The target was an archaeal thioredoxin-like fold domain-containing protein.

Target sequence: MEGLVVSGRFKIVIFKSERTPKYSQVVKTVRSSLEKLGLDLEVEEVDVSKNPEMAVRSGVISTPTIDIVGLNWRFIGLPTEDELIAVLESLKEEGEKRGKEE

Starting minibinder: SNNMTYEEFVAAMKDPGKTPEQLGEIAGKFGAVHPEKLAKYLQQLYEELKGDKESPLYKKFRAFLYAVVEYNGIMAEENQ

Predicted structure:
């Protein structure tokens, strides 16, 4: 991932259940947003029907929830691509800023 | 009501007259108004019960967690 040095500090966790009818759209929005920004972040998917304990430990009470670990930011429900990109753009600024300081 | 204490939450969860699905709807409505309190109550009850995951109460709690998450997921989707 050219120009980005923050990928090891951040990841995306998508909390889902088997009954979330638009889940594929959530995943596509996340991956499309990352691709458009040139970000190479790990994307983890957590099925709360199989691992409700992880949802509880993370404070997640609904699905889908998109948790941006490292930013202390989450979306409850399906954001638009523009909304997700606006938040993720701060990661590009963080990477560029740190590169200049080093 | 939508102003439930932790003790009332636990008492409701233990009520043999309520199914996990009924509790999921009740808690989901509470969490729509007080999401941070619901999350804290669930975390607290999980910490109290996790030592004996074979207990009937833990098993009911686990089914209840699934029901709450499903209820809230439907409501969040409909609000978009």
């Amino acid at each position: 991932m050219e120009g980005l040095v923050v990928s090891g500090r951040f990841k995306i966790v998508i909390f889902k259940s088997e009954r979330t009818p638009k889940y594929s759209q959530v995943v596509k929005t996340v991956r499309s947003s990352l691709e458009k920004l040139g970000l190479d972040l790990e994307v983890e998917e957590v099925d709360v029907s199989k691992n409700p304990e992880m949802a509880v430990r993370s404070g997640v009470i609904s699905t889908p929830t998109i948790d941006i670990v490292g930013l202390n930011w989450r979306f409850i429900g399906l954001p638009t691509e523009d909304e997700l990109i606006a938040v993720l753009e701060s990661l590009k600024e963080e990477g560029e800023k740190r590169g200049k300081e080093e | 009501s939508n102003n439930m204490t932790y003790e009332e939450f636990v008492a409701a969860m233990k009520d043999p007259g309520k199914t996990p699905e009924q509790l999921g709807e009740i808690a989901g409505k509470f969490g729509a108004v007080h999401p941070e309190k619901l999350a804290k109550y669930l975390q607290q009850l999980y910490e109290e019960l996790k030592g004996d995951k074979e207990s009937p109460l833990y098993k009911k709690f686990r089914a209840f967690l699934y029901a709450v998450v499903e209820y809230n997921g439907i409501m969040a989707e409909e609000n978009q």

All structures and binding outcomes here were predicted, not measured.

## Round 1: Y46N

The affinity prediction for Y46N was a decline from the starting design. On binder helix 3, Y46 had rested against target E53, V56 and R57. With asparagine, no reliable bound arrangement emerged, suggesting that the large ring helped seat the binder. Y46 was retained.

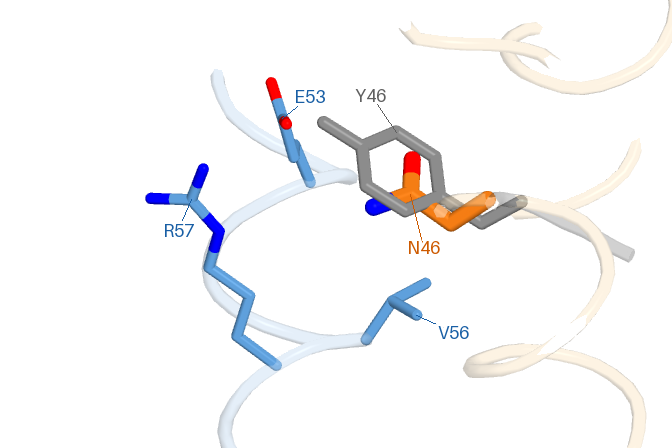
Y46N beside target E53, V56 and R57, with the old side chain in gray, the new one in orange and target residues in blue. Throughout, dashed lines are the polar contacts of just the one model drawn; the text goes by what most predictions agree on, which may be fewer bonds.

## Round 2: G73D

Taken alone, G73D was predicted to bind more tightly than the starting design. G73, on binder helix 4, had only grazed target S62 and T63. Aspartate lay against T63 and hydrogen-bonded to both its backbone and its side chain, which probably outweighed the lost contact between binder E77 and target P21. G73D was carried forward.

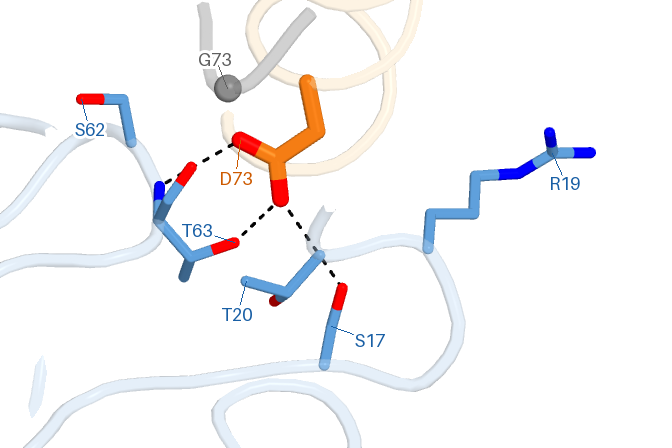
G73D with target S17, R19, T20, S62 and T63.

## Round 3: Y66I

With Y66I, modelled binding was greatly enhanced over the best design so far. The helix 4 tyrosine had contacted target V48 and S49, whereas isoleucine met S49 and P52. Its compact, branched shape may have fitted better beside the proline ring, although binder E70 lost its salt bridge to target R19. Y66I was kept alongside G73D.

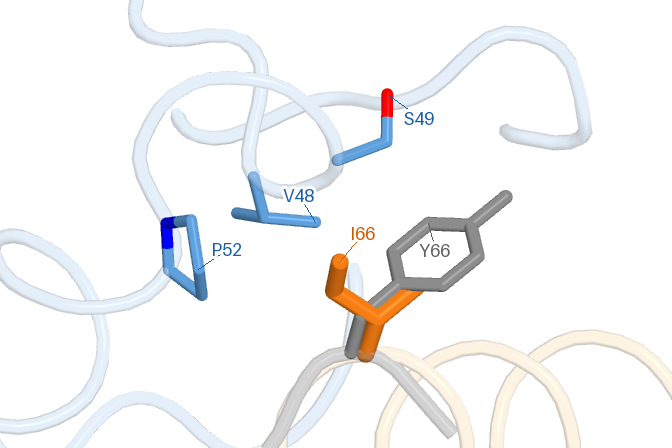
Y66I with target V48, S49 and P52.

## Round 4: I66E

The affinity prediction for I66E was a steep decline from the best design so far. Glutamate lost target P52 and only brushed S49, suggesting that a carboxylate could not supply the nonpolar packing. Hydrogen bonds from binder Y46 to target R57 and from binder R62 to the target K50 backbone also disappeared. New salt bridges, from binder K53 and E70 to target E53 and R19 respectively, did not compensate. I66 stayed.

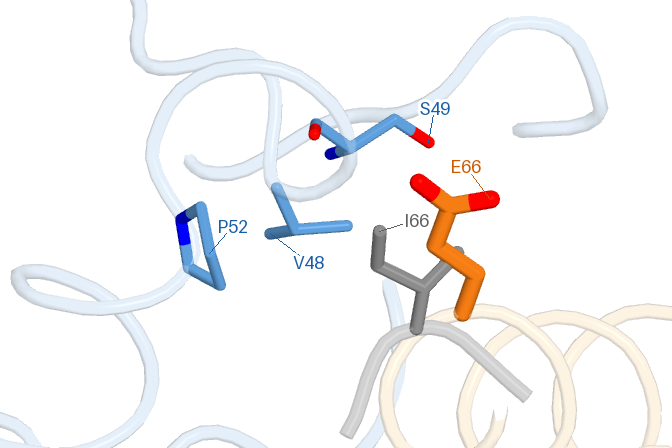
I66E with target V48, S49 and P52.

## Round 5: L42K

The L42K variant was expected to bind far less tightly than the best design so far. On helix 3, L42 had lightly touched target V56 and I61, and lysine added only a glancing contact with V60. Binder L38 and A39 lost their packing against target I61 and G59, and binder Y46 lost its hydrogen bond to target R57. Accommodating a long, charged side chain may have unsettled this helix. L42K was dropped.

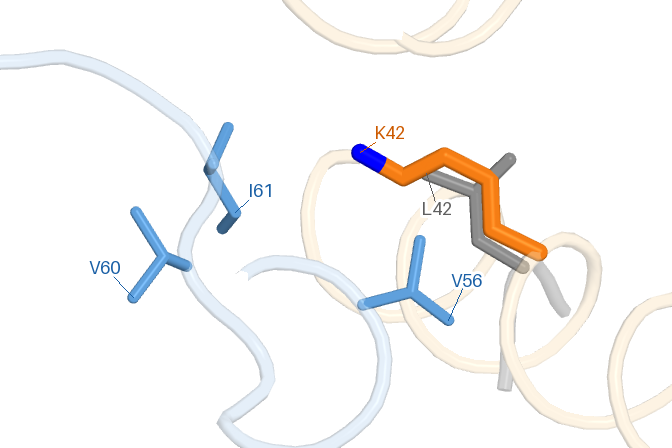
L42K with target V56, V60 and I61.

## Round 6: V69K

With V69K, computed binding was sharply diminished relative to the best design so far. The helix 4 valine had sat against target V48 and I61. Lysine kept both and reached target S62, while binder I66 lost target S49. The likely cost was placing a charge against a hydrophobic patch. V69 stayed.

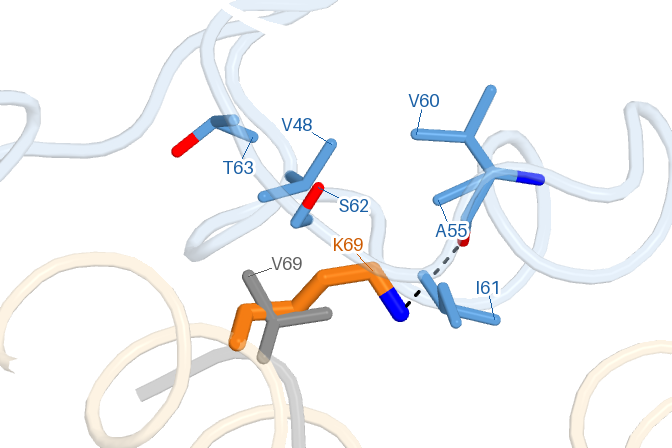
V69K with target V48, A55, V60, I61, S62 and T63.

## Round 7: Q43L

The affinity prediction for Q43L showed no real departure from the best design so far. On helix 3, Q43 had packed against target V56 and hydrogen-bonded to the backbones of V56 and R57. Leucine merely skimmed both, while binder Y58 gained packing against target E53. Either those bonds contributed little overall or the new packing offset their loss. Q43 was retained.

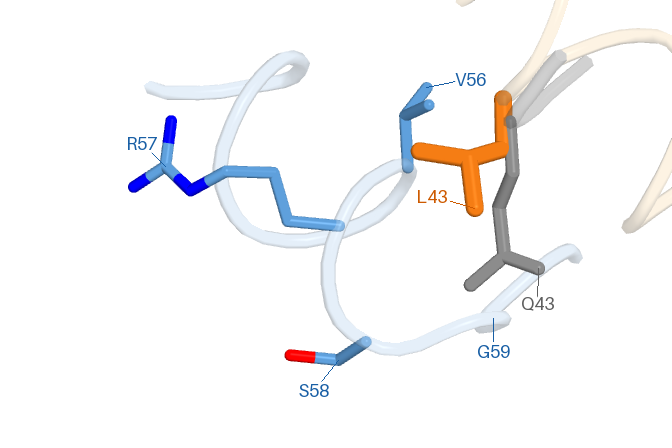
Q43L with target V56, R57, S58 and G59.

## Round 8: V68L

On its own, V68L was predicted to bind less tightly than the best design so far. Both side chains at this helix 4 position scarcely reached target I61. Binder L42 gained packing against target V56, but binder V69 lost target I61 and binder Y46 lost its hydrogen bond to target R57. The extra bulk may have shifted neighbouring contacts. V68 stayed.

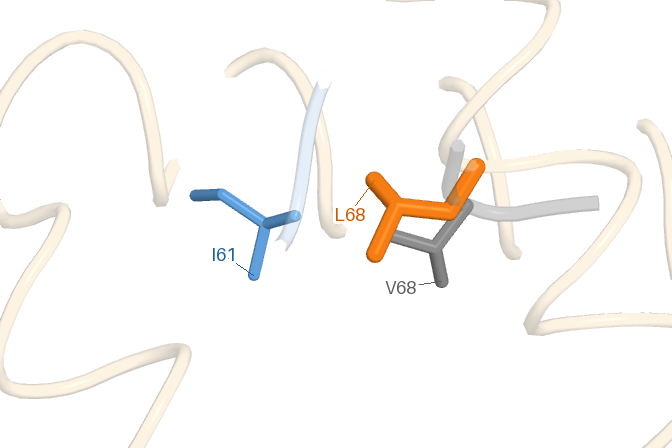
V68L with target I61.

## Round 9: D73S

With D73S, modelled binding was preserved at about the level of the best design so far. Serine reproduced aspartate's packing and its hydrogen bonds to the backbone and side chain of target T63. This suggested that a small hydrogen-bonding group mattered more than a negative charge. D73 was retained.

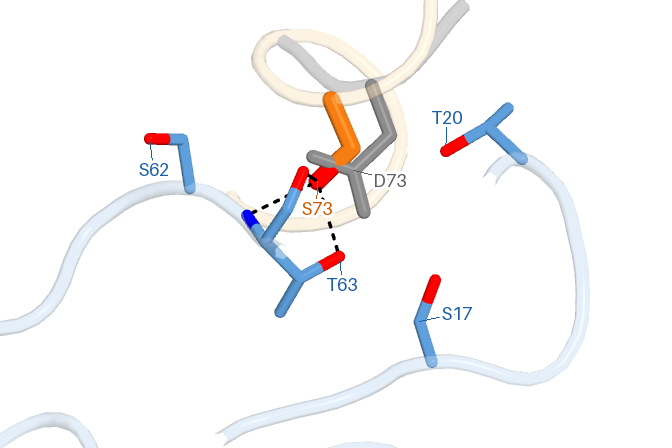
D73S with target S17, T20, S62 and T63.

## Round 10: I66K

The affinity prediction for I66K was a decline from the best design so far. Lysine still lay against target S49 and P52 and added a hydrogen bond to the S49 backbone. Binder L42 and Y58 also gained packing against target V56 and E53, respectively. The contacts did not explain the decline, though confining a flexible, charged chain may have been costly. I66 stayed.

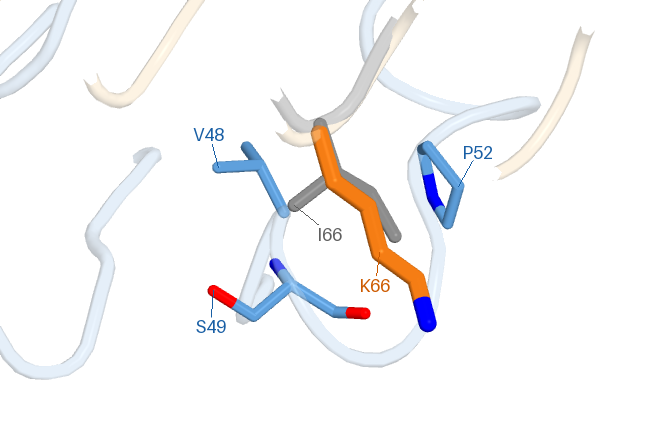
I66K with target V48, S49 and P52.

## Round 11: Q80E

The Q80E variant was expected to bind about as tightly as the best design so far. At the binder's C-terminus, Q80 had only brushed target P21 and K22, and glutamate made no lasting contact. The position appeared to contribute little, and Q80 was retained.

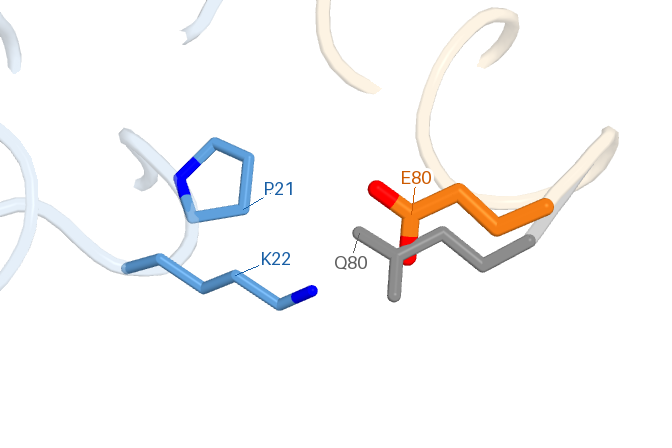
Q80E with target P21 and K22.

## Round 12: I66L

With I66L, computed binding was diminished relative to the best design so far. Leucine contacted target S49 and P52, just as isoleucine had. Because the two share size and nonpolar character, the difference probably lay in shape, with isoleucine branching closer to the backbone. I66 stayed.

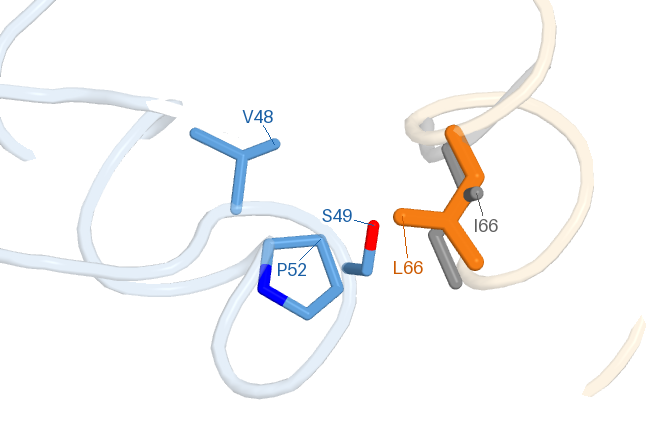
I66L with target V48, S49 and P52.

## Round 13: Q43D

The affinity prediction for Q43D was a decline from the best design so far. Aspartate formed a salt bridge with target R57 but gave up glutamine's packing against target V56 and its backbone hydrogen bonds. Binder Y46 also lost its hydrogen bond to target R57, and binder I74 its contact with target R19. Since leucine had been tolerated without the backbone bonds, the short, charged side chain seemed the likelier problem, perhaps by diverting R57. Q43 stayed.

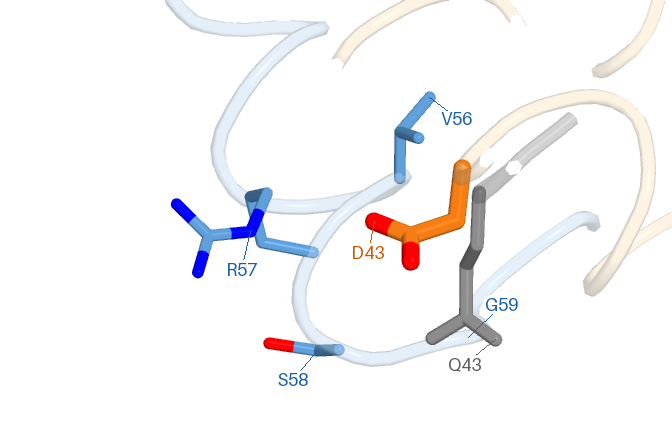
Q43D with target V56, R57, S58 and G59.

## Round 14: K60N

Taken alone, K60N was predicted to bind less tightly than the best design so far. Neither residue at this helix 4 position made steady contact with the target, yet binder Y46 lost its hydrogen bond to target R57. The effect was presumably indirect, possibly reflecting asparagine's weaker tendency to form helices. Binder K60 was retained.

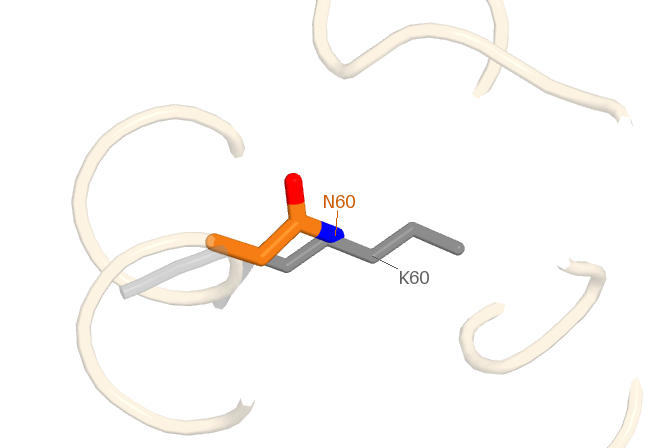
K60N on the binder, with no target residue near enough to be drawn.

## Round 15: L42N

With L42N, modelled binding was enhanced over the best design so far. Like leucine, asparagine made only slight contact with target V56 and I61, so the contacts left the gain unexplained. Set beside L42K, the result suggested that this position accepted a small, neutral polar group more readily than a long, charged one. L42N was carried forward with G73D and Y66I.

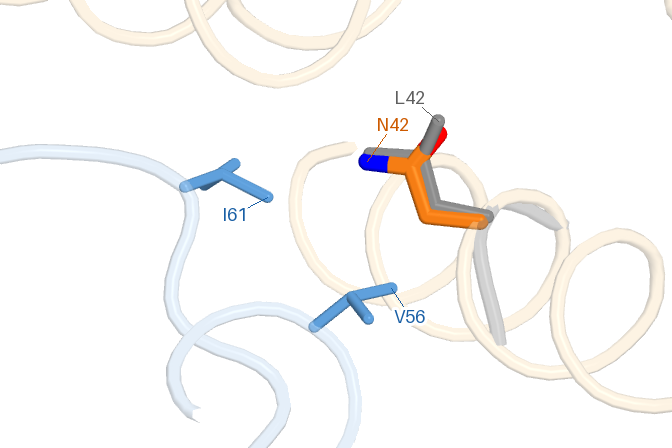
L42N with target V56 and I61.

## Round 16: V68I

The affinity prediction for V68I was a decline from the best design so far. Contact with target I61 remained marginal, and binder D73 lost its packing against target S62. As with leucine, a larger side chain here appeared to disturb other contacts without adding a useful one of its own. V68 stayed.

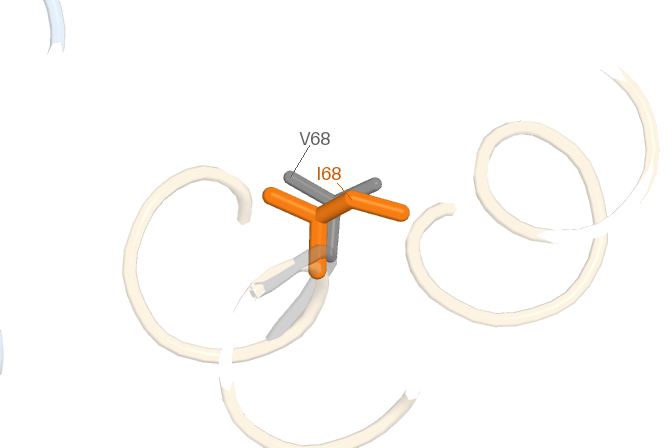
V68I on the binder, with no target residue near enough to be drawn.

## Round 17: E70P

The E70P variant was expected to bind less tightly than the best design so far. E70 had leaned on target R19, which proline hardly reached. Binder V69 lost target I61 and S62, although binder Q43 and N72 gained packing against target G59 and I61, respectively. Proline lacks a backbone amide hydrogen and may have distorted helix 4. E70 was retained.

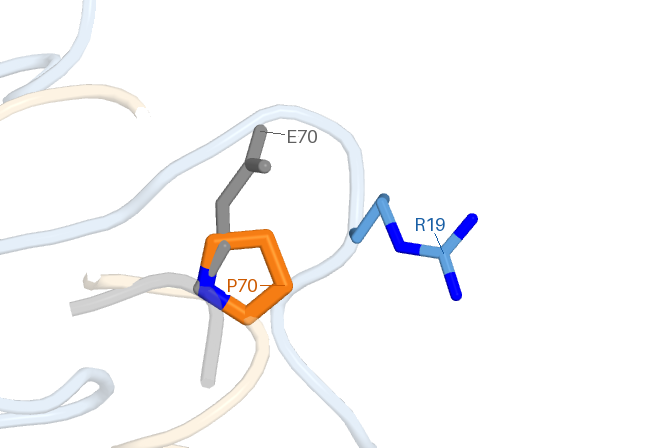
E70P with target R19.

## Final design and target preferences

The best design overall combined L42N, Y66I and G73D. It was predicted to bind far better than the start, with a confidently modelled interface.

Final sequence: SNNMTYEEFVAAMKDPGKTPEQLGEIAGKFGAVHPEKLAKYNQQLYEELKGDKESPLYKKFRAFLIAVVEYNDIMAEENQ

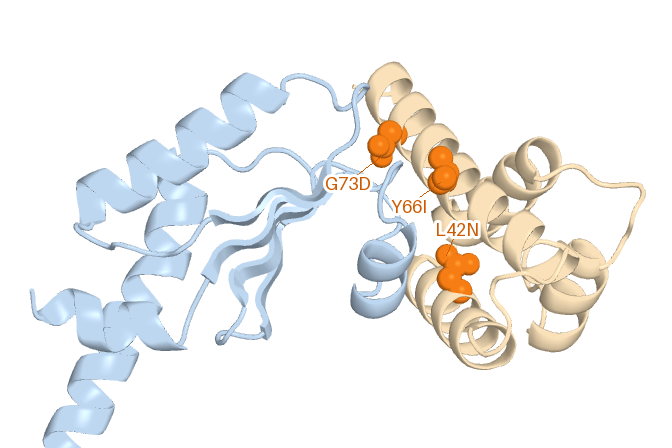
The final complex, with the target in pale blue, the binder in pale orange and the side chains changed by L42N, Y66I and G73D as orange spheres.

The predictions favored compact nonpolar side chains on binder helix 4, with V69 against target V48 and I61, and I66 against target S49 and P52. At binder position 66, isoleucine outranked tyrosine, glutamate, lysine and even leucine. Position 73 did best with a small hydrogen-bonding partner for target T63, either aspartate or serine.

On binder helix 3, they favored the aromatic Y46 across target E53, V56 and R57, neutral glutamine or leucine at 43, and asparagine at 42. Several positions that were never varied also supported the modelled interface. Binder L38, A39 and L65 packed against target I61, G59 and the P52 and V56 pair, respectively. Binder Y58 and R62 made polar contacts with target E53, binder N72 hydrogen-bonded to the target I61 backbone, and binder E77 met target P21.

The predictions disfavored lysine at binder positions 42, 66 and 69, acidic side chains at 43 and 66, anything tried that was larger than valine at 68, asparagine at 46 or 60, and proline at 70. Added salt bridges did not rescue variants that gave up close packing.